User: The target is polyhydroxyalkanoic acid system protein from a Halobacteriovoraceae bacterium: MDKTIQYDKTANKDEAYEAVKKAITPETIAKFKVSADLDYRDGDKKILAKGKGFELKIDFMEDQLGIDLSLSFMLKPFKPKIIEGLEKQLVRIV

The starting nanobody is: QVQLVESGGGLVQAGGSLRLSCAASGSPVSELVMGWYRQAPGKQRELVAAIYGDVPPKYADSVKGRFTLSRDNAKNTVYLQMNSLKPEDTAVYYCNVIFSSEYWGQGTQVTVSS

A model of the two together, with the target as the first chain:
């Protein structure tokens, strides 16, 4: 688990999952100049994003979500700055 | 939309130098994870250098110490300074936004002769 974010604007994992699902769409990731295949797992309350050189997993738990970011070897040093940017966007939502 | 134009390739003898340019429009390069890739005949495209924000640029092991990546935000351009060139550096060089599959240009050919 690279980062966890406590829910603040949402009451539970169902609300948080739906809020993030609406925010992370093919349209919004293209706005950040990223190409990824999105997998919304409604039953497990998980969101997976896979692209060239990265895989992002968001797990929705009872009172928080968890972020796991996998990067190709050469890009790993950028992970802290990428995680910081993700956190800034997600805290506005959940 | 982001458009990227590579330039600066050419024919050079081993031990020589070239500077590649990647001129961008449609988005500030300062806000993007920018990279240089290369593709030699019969090989897969490989990432050779990357720059993002204020993080020090990163390089593939095969080019460390010989290639230097820099960014000029006023010109919205990324540069790859290639020194001590070797025949195995011969490839088409492309710039792109890392994590994107969309903005590939025609590339610029670098040919290093013995």
């Amino acid at each position: 688990m690279d980062k966890t974010i406590q829910y603040d604007k949402t009451a539970n994992k169902d609300e948080a999952y739906e809020a993030v699902k609406k925010a992370i769409t093919p349209e919004t990731i293209a706005k950040f100049k990223v190409s990824a295949d999105l997998d919304y797992r409604d039953g497990d309350k998980k969101i997976l994003a896979k692209g060239k050189g990265f895989e992002l997993k968001i797990d929705f738990m009872e009172d928080q979500l968890g972020i796991d970011l996998s990067l190709s070897f050469m890009l790993k040093p950028f992970k802290p700055k990428i995680i910081e940017g993700l956190e800034k966007q997600l805290v506005r939502i959940v | 939309q982001v458009q990227l134009v590579e330039s600066g390739g050419g024919l050079v003898q081993a031990g020589g130098s070239l500077r590649l340019s990647c001129a961008a429009s449609g988005s500030p390069v300062s806000e993007l994870v920018m990279g240089w890739y290369r593709q030699a005949p019969g090989k897969q495209r490989e990432l050779v250098a990357a720059i993002y924000g204020d993080v020090p640029p990163k390089y593939a092991d095969s080019v460390k110490g010989r290639f230097t990546l820099s960014r000029d935000n006023a010109k919205n351009t990324v540069y790859l300074q290639m020194n001590s060139l070797k025949p195995e550096d011969t490839a088409v060089y492309y710039c792109n936004v890392i994590f994107s599959s969309e903005y590939w240009g025609q590339g610029t050919q670098v040919t290093v002769s013995s």

Where do they meet?

Expert: The site includes the target's helical residues Met74, Leu75, Phe78, Lys81 and Ile82, and a loop from Lys33 to Ser35. The binder's CDR2 lies against the helical patch, while Phe99 in CDR3 nestles among target Val34, Phe54, Leu71, Leu75 and Ile82. Numbering is sequential along each chain, with no antibody scheme. Every structure and outcome here is a prediction, and nothing is measured.

User: The first step is Glu102→Thr in CDR3, where the glutamate only grazes target Ser35. What happens?

Expert: Predicted affinity is about the same, so the start remains the running best. Threonine also just grazes Ser35, and the lost charge seems to matter little.

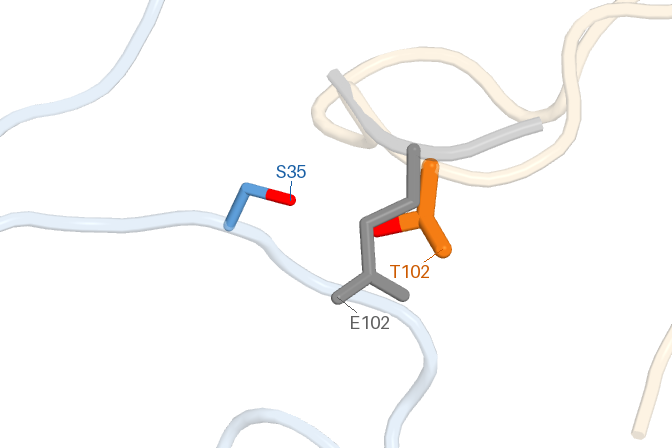
Glu102→Thr near target Ser35, with the old side chain gray, the new one orange and the target's residues blue. Each close-up shows one of several predicted models, with close polar atoms joined by dashes; the text goes by what most predictions agree on, which may be fewer bonds.

User: What about Ser27→Gly in CDR1? The serine brushes target Lys33.

Expert: The design is about as likely to bind, by the model, and glycine is not kept. It makes no steady contact. Binder Val97 and Ser100 engage target Lys33, while Leu32 leaves it and Leu47 leaves target Leu75, so gains and losses may cancel.

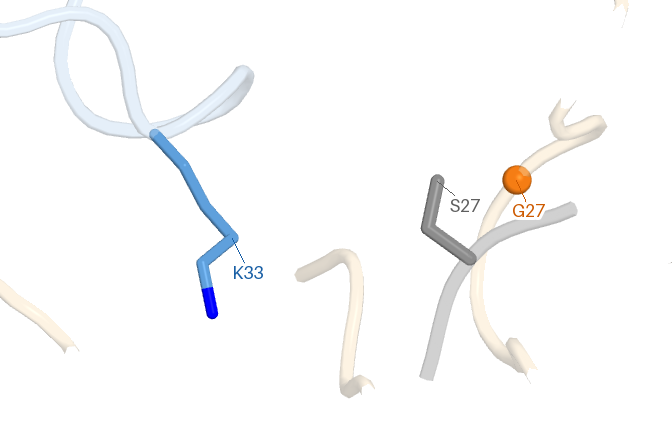
Ser27→Gly beside target Lys33.

User: And Ser27→Arg/Asp54→Leu? In CDR2, Asp54 sits at the edge of target Lys81.

Expert: This is expected to be a much weaker binder and is dropped. It has no reliable pose from which to read contacts. Adding a positive charge near one target lysine and removing a negative one near another could both hurt, but their effects cannot be separated.

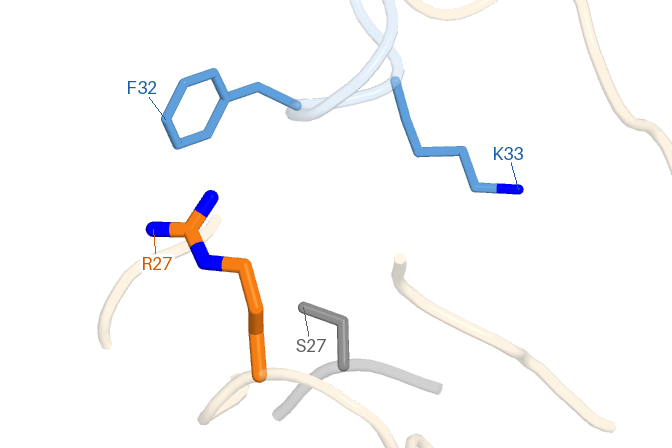
Ser27→Arg with target Phe32 and Lys33.

User: Next is Gly53→Ala in CDR2, where glycine hardly reaches target Lys81.

Expert: Predicted affinity is higher, and this becomes the running best. Alanine rests against Lys81. Its methyl group probably suits the hydrocarbon stretch of the lysine side chain, and it may also steady the binder's loop.

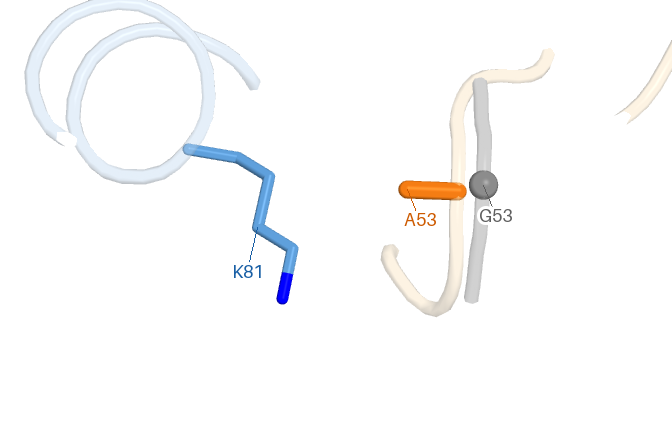
Gly53→Ala beside target Lys81.

User: How does Ser27→Gln/Ser100→Ile fare? Both serines skim target Lys33, and Ser100 in CDR3 also skims Ser35.

Expert: It is less likely to bind, by the model, so neither replacement stays. Gln27 finds no steady partner, and Ile100 only brushes target Lys33, Val34 and Ser35. Binder Leu32 comes off Lys33, and Ser101 loses its hydrogen bonds to Ser35. The pair seems to give up contacts for little return.

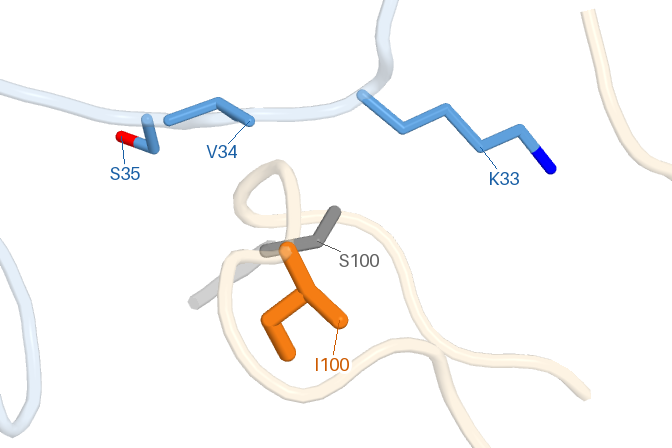
Ser100→Ile with target Lys33, Val34 and Ser35.

User: What does Ser100→Lys do at that same light contact with the target loop?

Expert: Predicted affinity is far lower, and the serine stays. The variant settles into no dependable pose. Repulsion is a plausible cause, since this stretch of the target already carries Lys31 and Lys33.

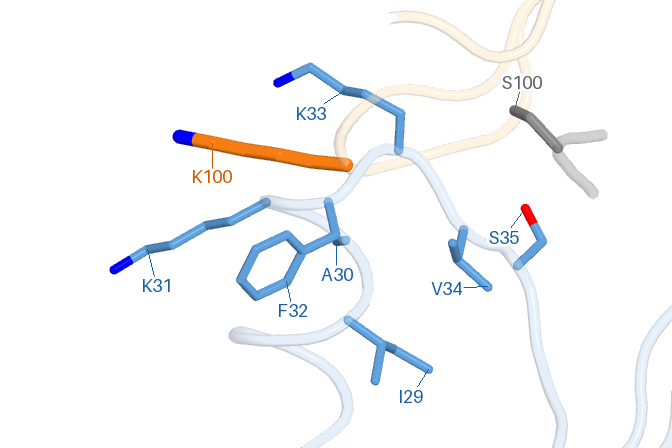
Ser100→Lys laid onto the earlier design's pose, beside target residues Ile29 to Ser35.

User: Then Tyr59→Trp in CDR2, where the tyrosine has only a glancing contact with target Met74?

Expert: The variant is expected to be a weaker binder and is set aside. Tryptophan touches Met74 just as lightly, so the contacts do not explain the decline.

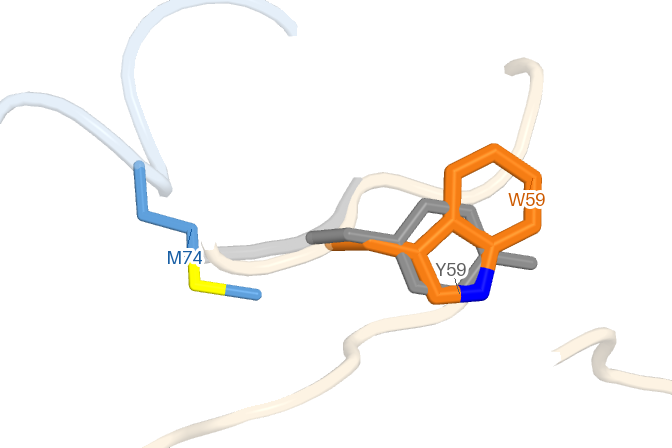
Tyr59→Trp near target Met74.

User: What comes of Ala53→Leu, with the alanine lying against target Lys81?

Expert: Predicted affinity is essentially unchanged, and the running best keeps alanine. Leucine leans on the same lysine and gains no other partner, which suggests a methyl group is enough.

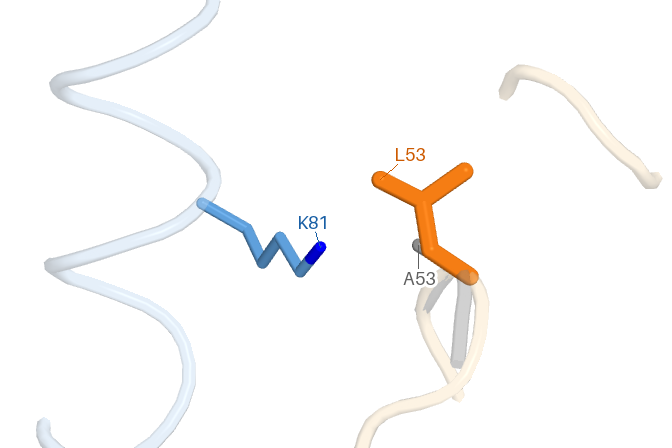
Ala53→Leu beside target Lys81.

User: Ala50 in CDR2 sits against target Phe78. What about Ala50→Tyr?

Expert: By the model, it is less likely to bind, so it is not carried forward. Tyrosine contacts target Met74, Leu75 and Phe78 and hydrogen-bonds to the Met74 backbone. However, binder Tyr52 loses target Ile82, Ala53 loses Lys81, and a salt bridge from Asp54 to Lys81 disappears. The large ring may push the rest of CDR2 away from the helix.

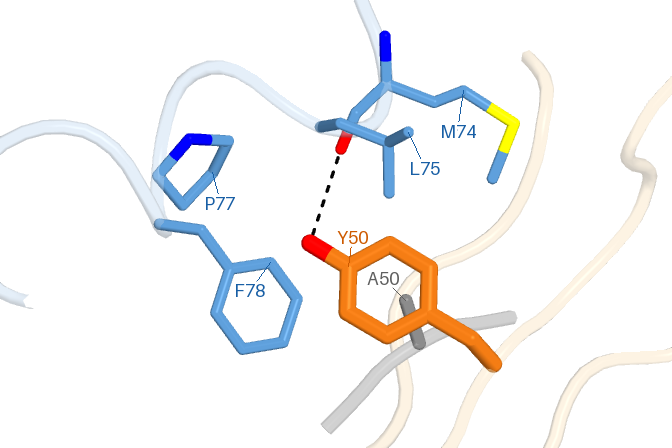
Ala50→Tyr with target Met74, Leu75, Pro77 and Phe78.

User: And Ser27→Gln/Val55→Arg? Ser27 is at the fringe of target Lys33, and Val55 in CDR2 rests on Phe78.

Expert: Predicted affinity is lower, and the running best stands. Gln27 meets target Phe32, while Arg55 lies along Phe78 and Lys81 and hydrogen-bonds to the Pro77 backbone. Binder Val33 gains target Ile82, and Val97 and Ser100 engage Lys33 as Leu32 leaves it. These added contacts do not explain the result. A positive charge beside Lys81 may be costly, though neither replacement is tried alone.

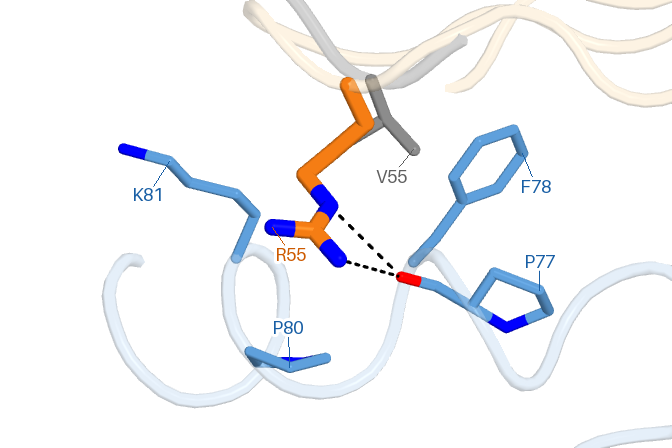
Val55→Arg with target Pro77, Phe78, Pro80 and Lys81.

User: How about Ser100→Tyr/Glu102→Thr? Both old residues graze target Ser35, and the serine also grazes Lys33.

Expert: This is expected to be a stronger binder, and both replacements enter the running best. Tyr100 spreads over target Ala30, Lys33, Val34 and Ser35, while Thr102 stays peripheral. Binder Ser101 gives up its hydrogen bonds to Ser35, and Tyr103 leaves Lys33. The broad ring contact probably outweighs these losses, since Glu102→Thr alone makes little difference in the starting design.

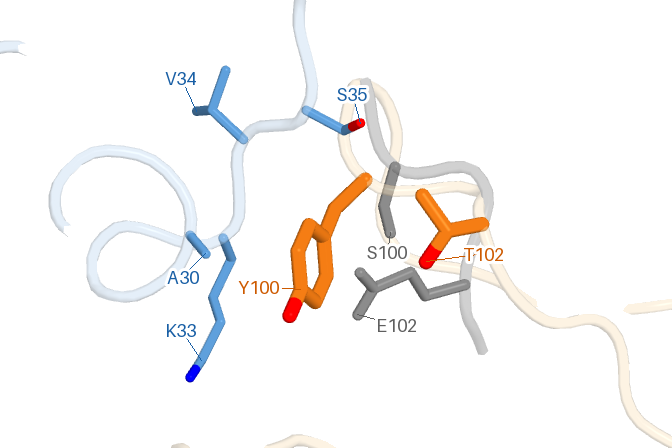
Ser100→Tyr/Glu102→Thr with target Ala30, Lys33, Val34 and Ser35.

User: The next step is Ala50→Pro, again at the alanine against target Phe78.

Expert: The design is more likely to bind, by the model, and becomes the running best. Proline contacts target Met74, Leu75 and Phe78, while binder Lys58 gains Phe73 and Ala60 gains Met74. Binder Leu47 loses Leu75, Tyr52 loses Ile82, and the Asp54 salt bridge goes. Tyrosine at this position also costs those last two, so they are unlikely to be decisive. Proline's compact ring seems to fill the hydrophobic patch without pulling Ala53 off target Lys81.

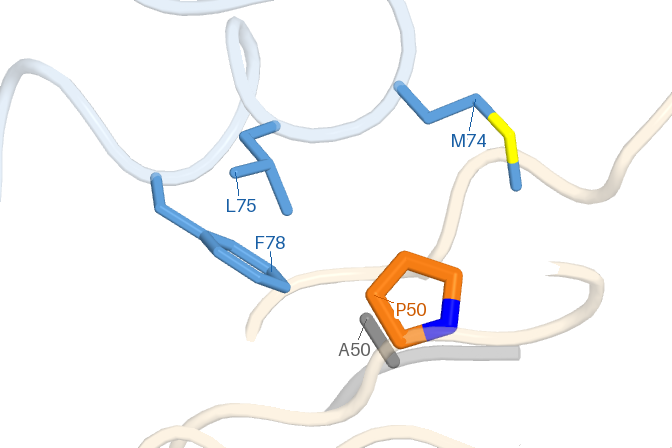
Ala50→Pro with target Met74, Leu75 and Phe78.

User: In CDR1, the binder's Val33 also lies on target Phe78. What does Val33→Ile do?

Expert: Predicted affinity hardly moves, so valine stays. Isoleucine keeps Phe78 and reaches target Ile82, but the extra contact apparently adds little.

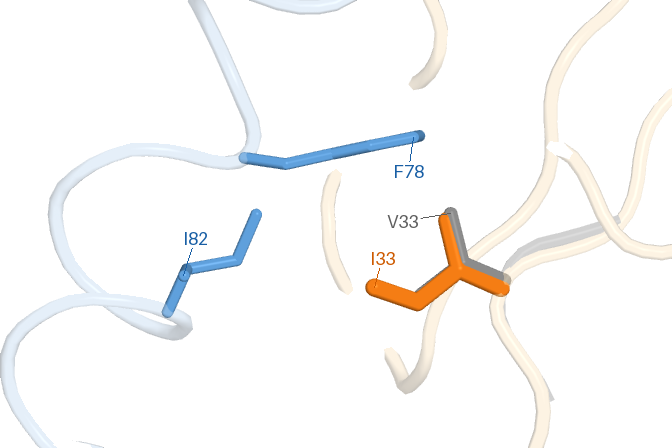
Val33→Ile with target Phe78 and Ile82.

User: And Ser101→Ala in CDR3, where the serine now just brushes target Lys52?

Expert: It is expected to be a comparable binder, and the running best is unchanged. Alanine brushes Lys52 too. With the bonds to target Ser35 already gone, the hydroxyl probably has little to do.

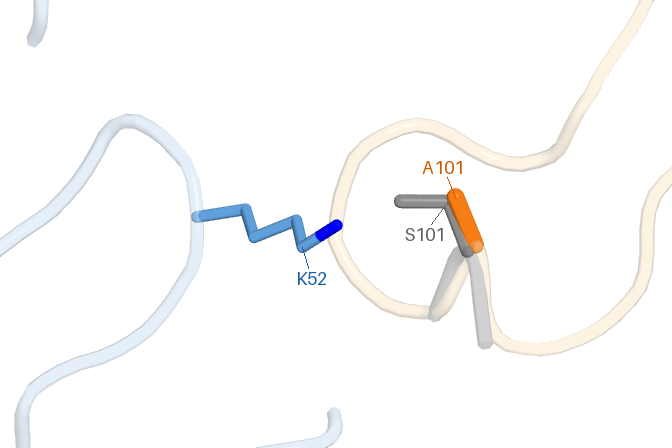
Ser101→Ala near target Lys52.

User: What about Tyr52→Asp in CDR2? The tyrosine lies against target Phe78 and Lys81.

Expert: The variant is far less likely to bind, by the model, and is rejected. No trustworthy pose emerges. Aspartate could in principle pair with Lys81, but it probably removes important aromatic packing and puts a charge against a hydrophobic surface.

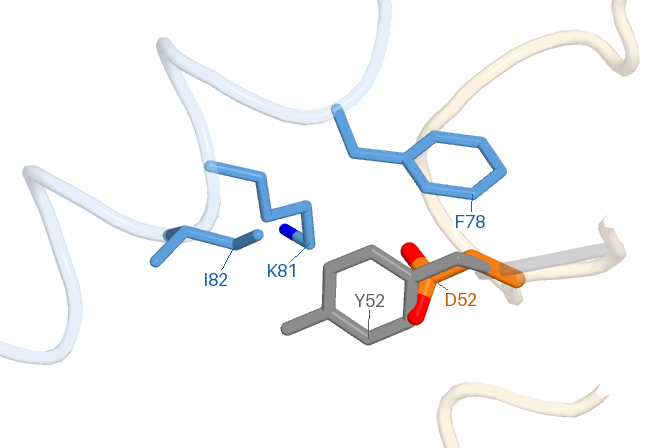
Tyr52→Asp laid onto the earlier design's pose, with target Phe78, Lys81 and Ile82.

User: How does Leu32→Ile/Tyr100→Phe turn out? Leu32 in CDR1 rests on target Lys33, and Tyr100 covers Ala30 and Lys33 to Ser35.

Expert: Predicted affinity is lower, so both original residues stay. Ile32 merely grazes Lys33, and Phe100 keeps only Ser35. The hold on the target loop seems to loosen, whether from the changed branching, the missing hydroxyl or both.

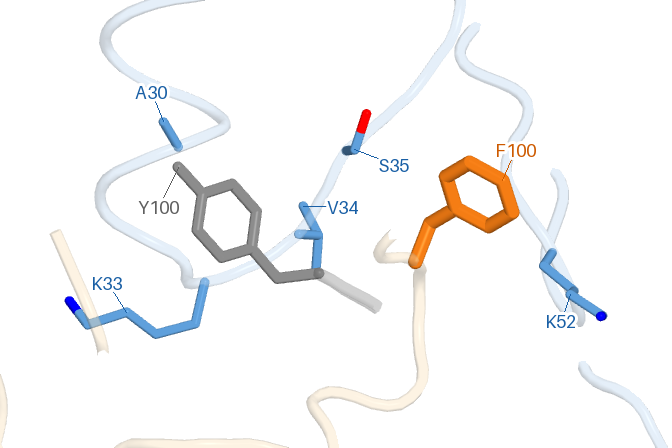
Tyr100→Phe with target Ala30, Lys33, Val34, Ser35 and Lys52.

User: Which design is best overall?

Expert: It carries Ala50→Pro/Gly53→Ala/Ser100→Tyr/Glu102→Thr and is expected to be a much stronger binder than the start, although confidence in its predicted interface is only moderate.

Its sequence is: QVQLVESGGGLVQAGGSLRLSCAASGSPVSELVMGWYRQAPGKQRELVAPIYADVPPKYADSVKGRFTLSRDNAKNTVYLQMNSLKPEDTAVYYCNVIFYSTYWGQGTQVTVSS

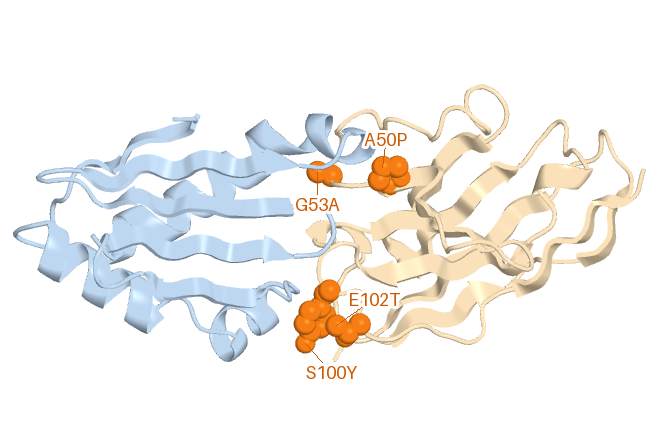
The whole final complex, with the target pale blue, the binder pale orange and the side chains that differ from the start as orange spheres.

User: What does this target want from a binder?

Expert: The predictions favor close, largely nonpolar packing on two patches. Against target Met74, Leu75, Phe78 and Lys81, they favor a compact proline at binder position 50, tyrosine at 52 and a nonpolar side chain at 53, where alanine suffices. Binder Val33, Leu47, Val55, Lys58 and Ile98 surround this contact.

At the target loop, they favor tyrosine at binder position 100, with Leu32 retained against target Lys33. Binder Phe99 joins the two patches and forms a backbone hydrogen bond with target Ser35, though no replacement tests it. Binder positions 101 and 102 tolerate the modest changes tried.

The predictions argue against tyrosine's bulk at binder position 50, aspartate at 52, tryptophan at 59 and lysine at 100. Arginine near the target's lysines also looks unfavorable, though that evidence comes only from paired replacements.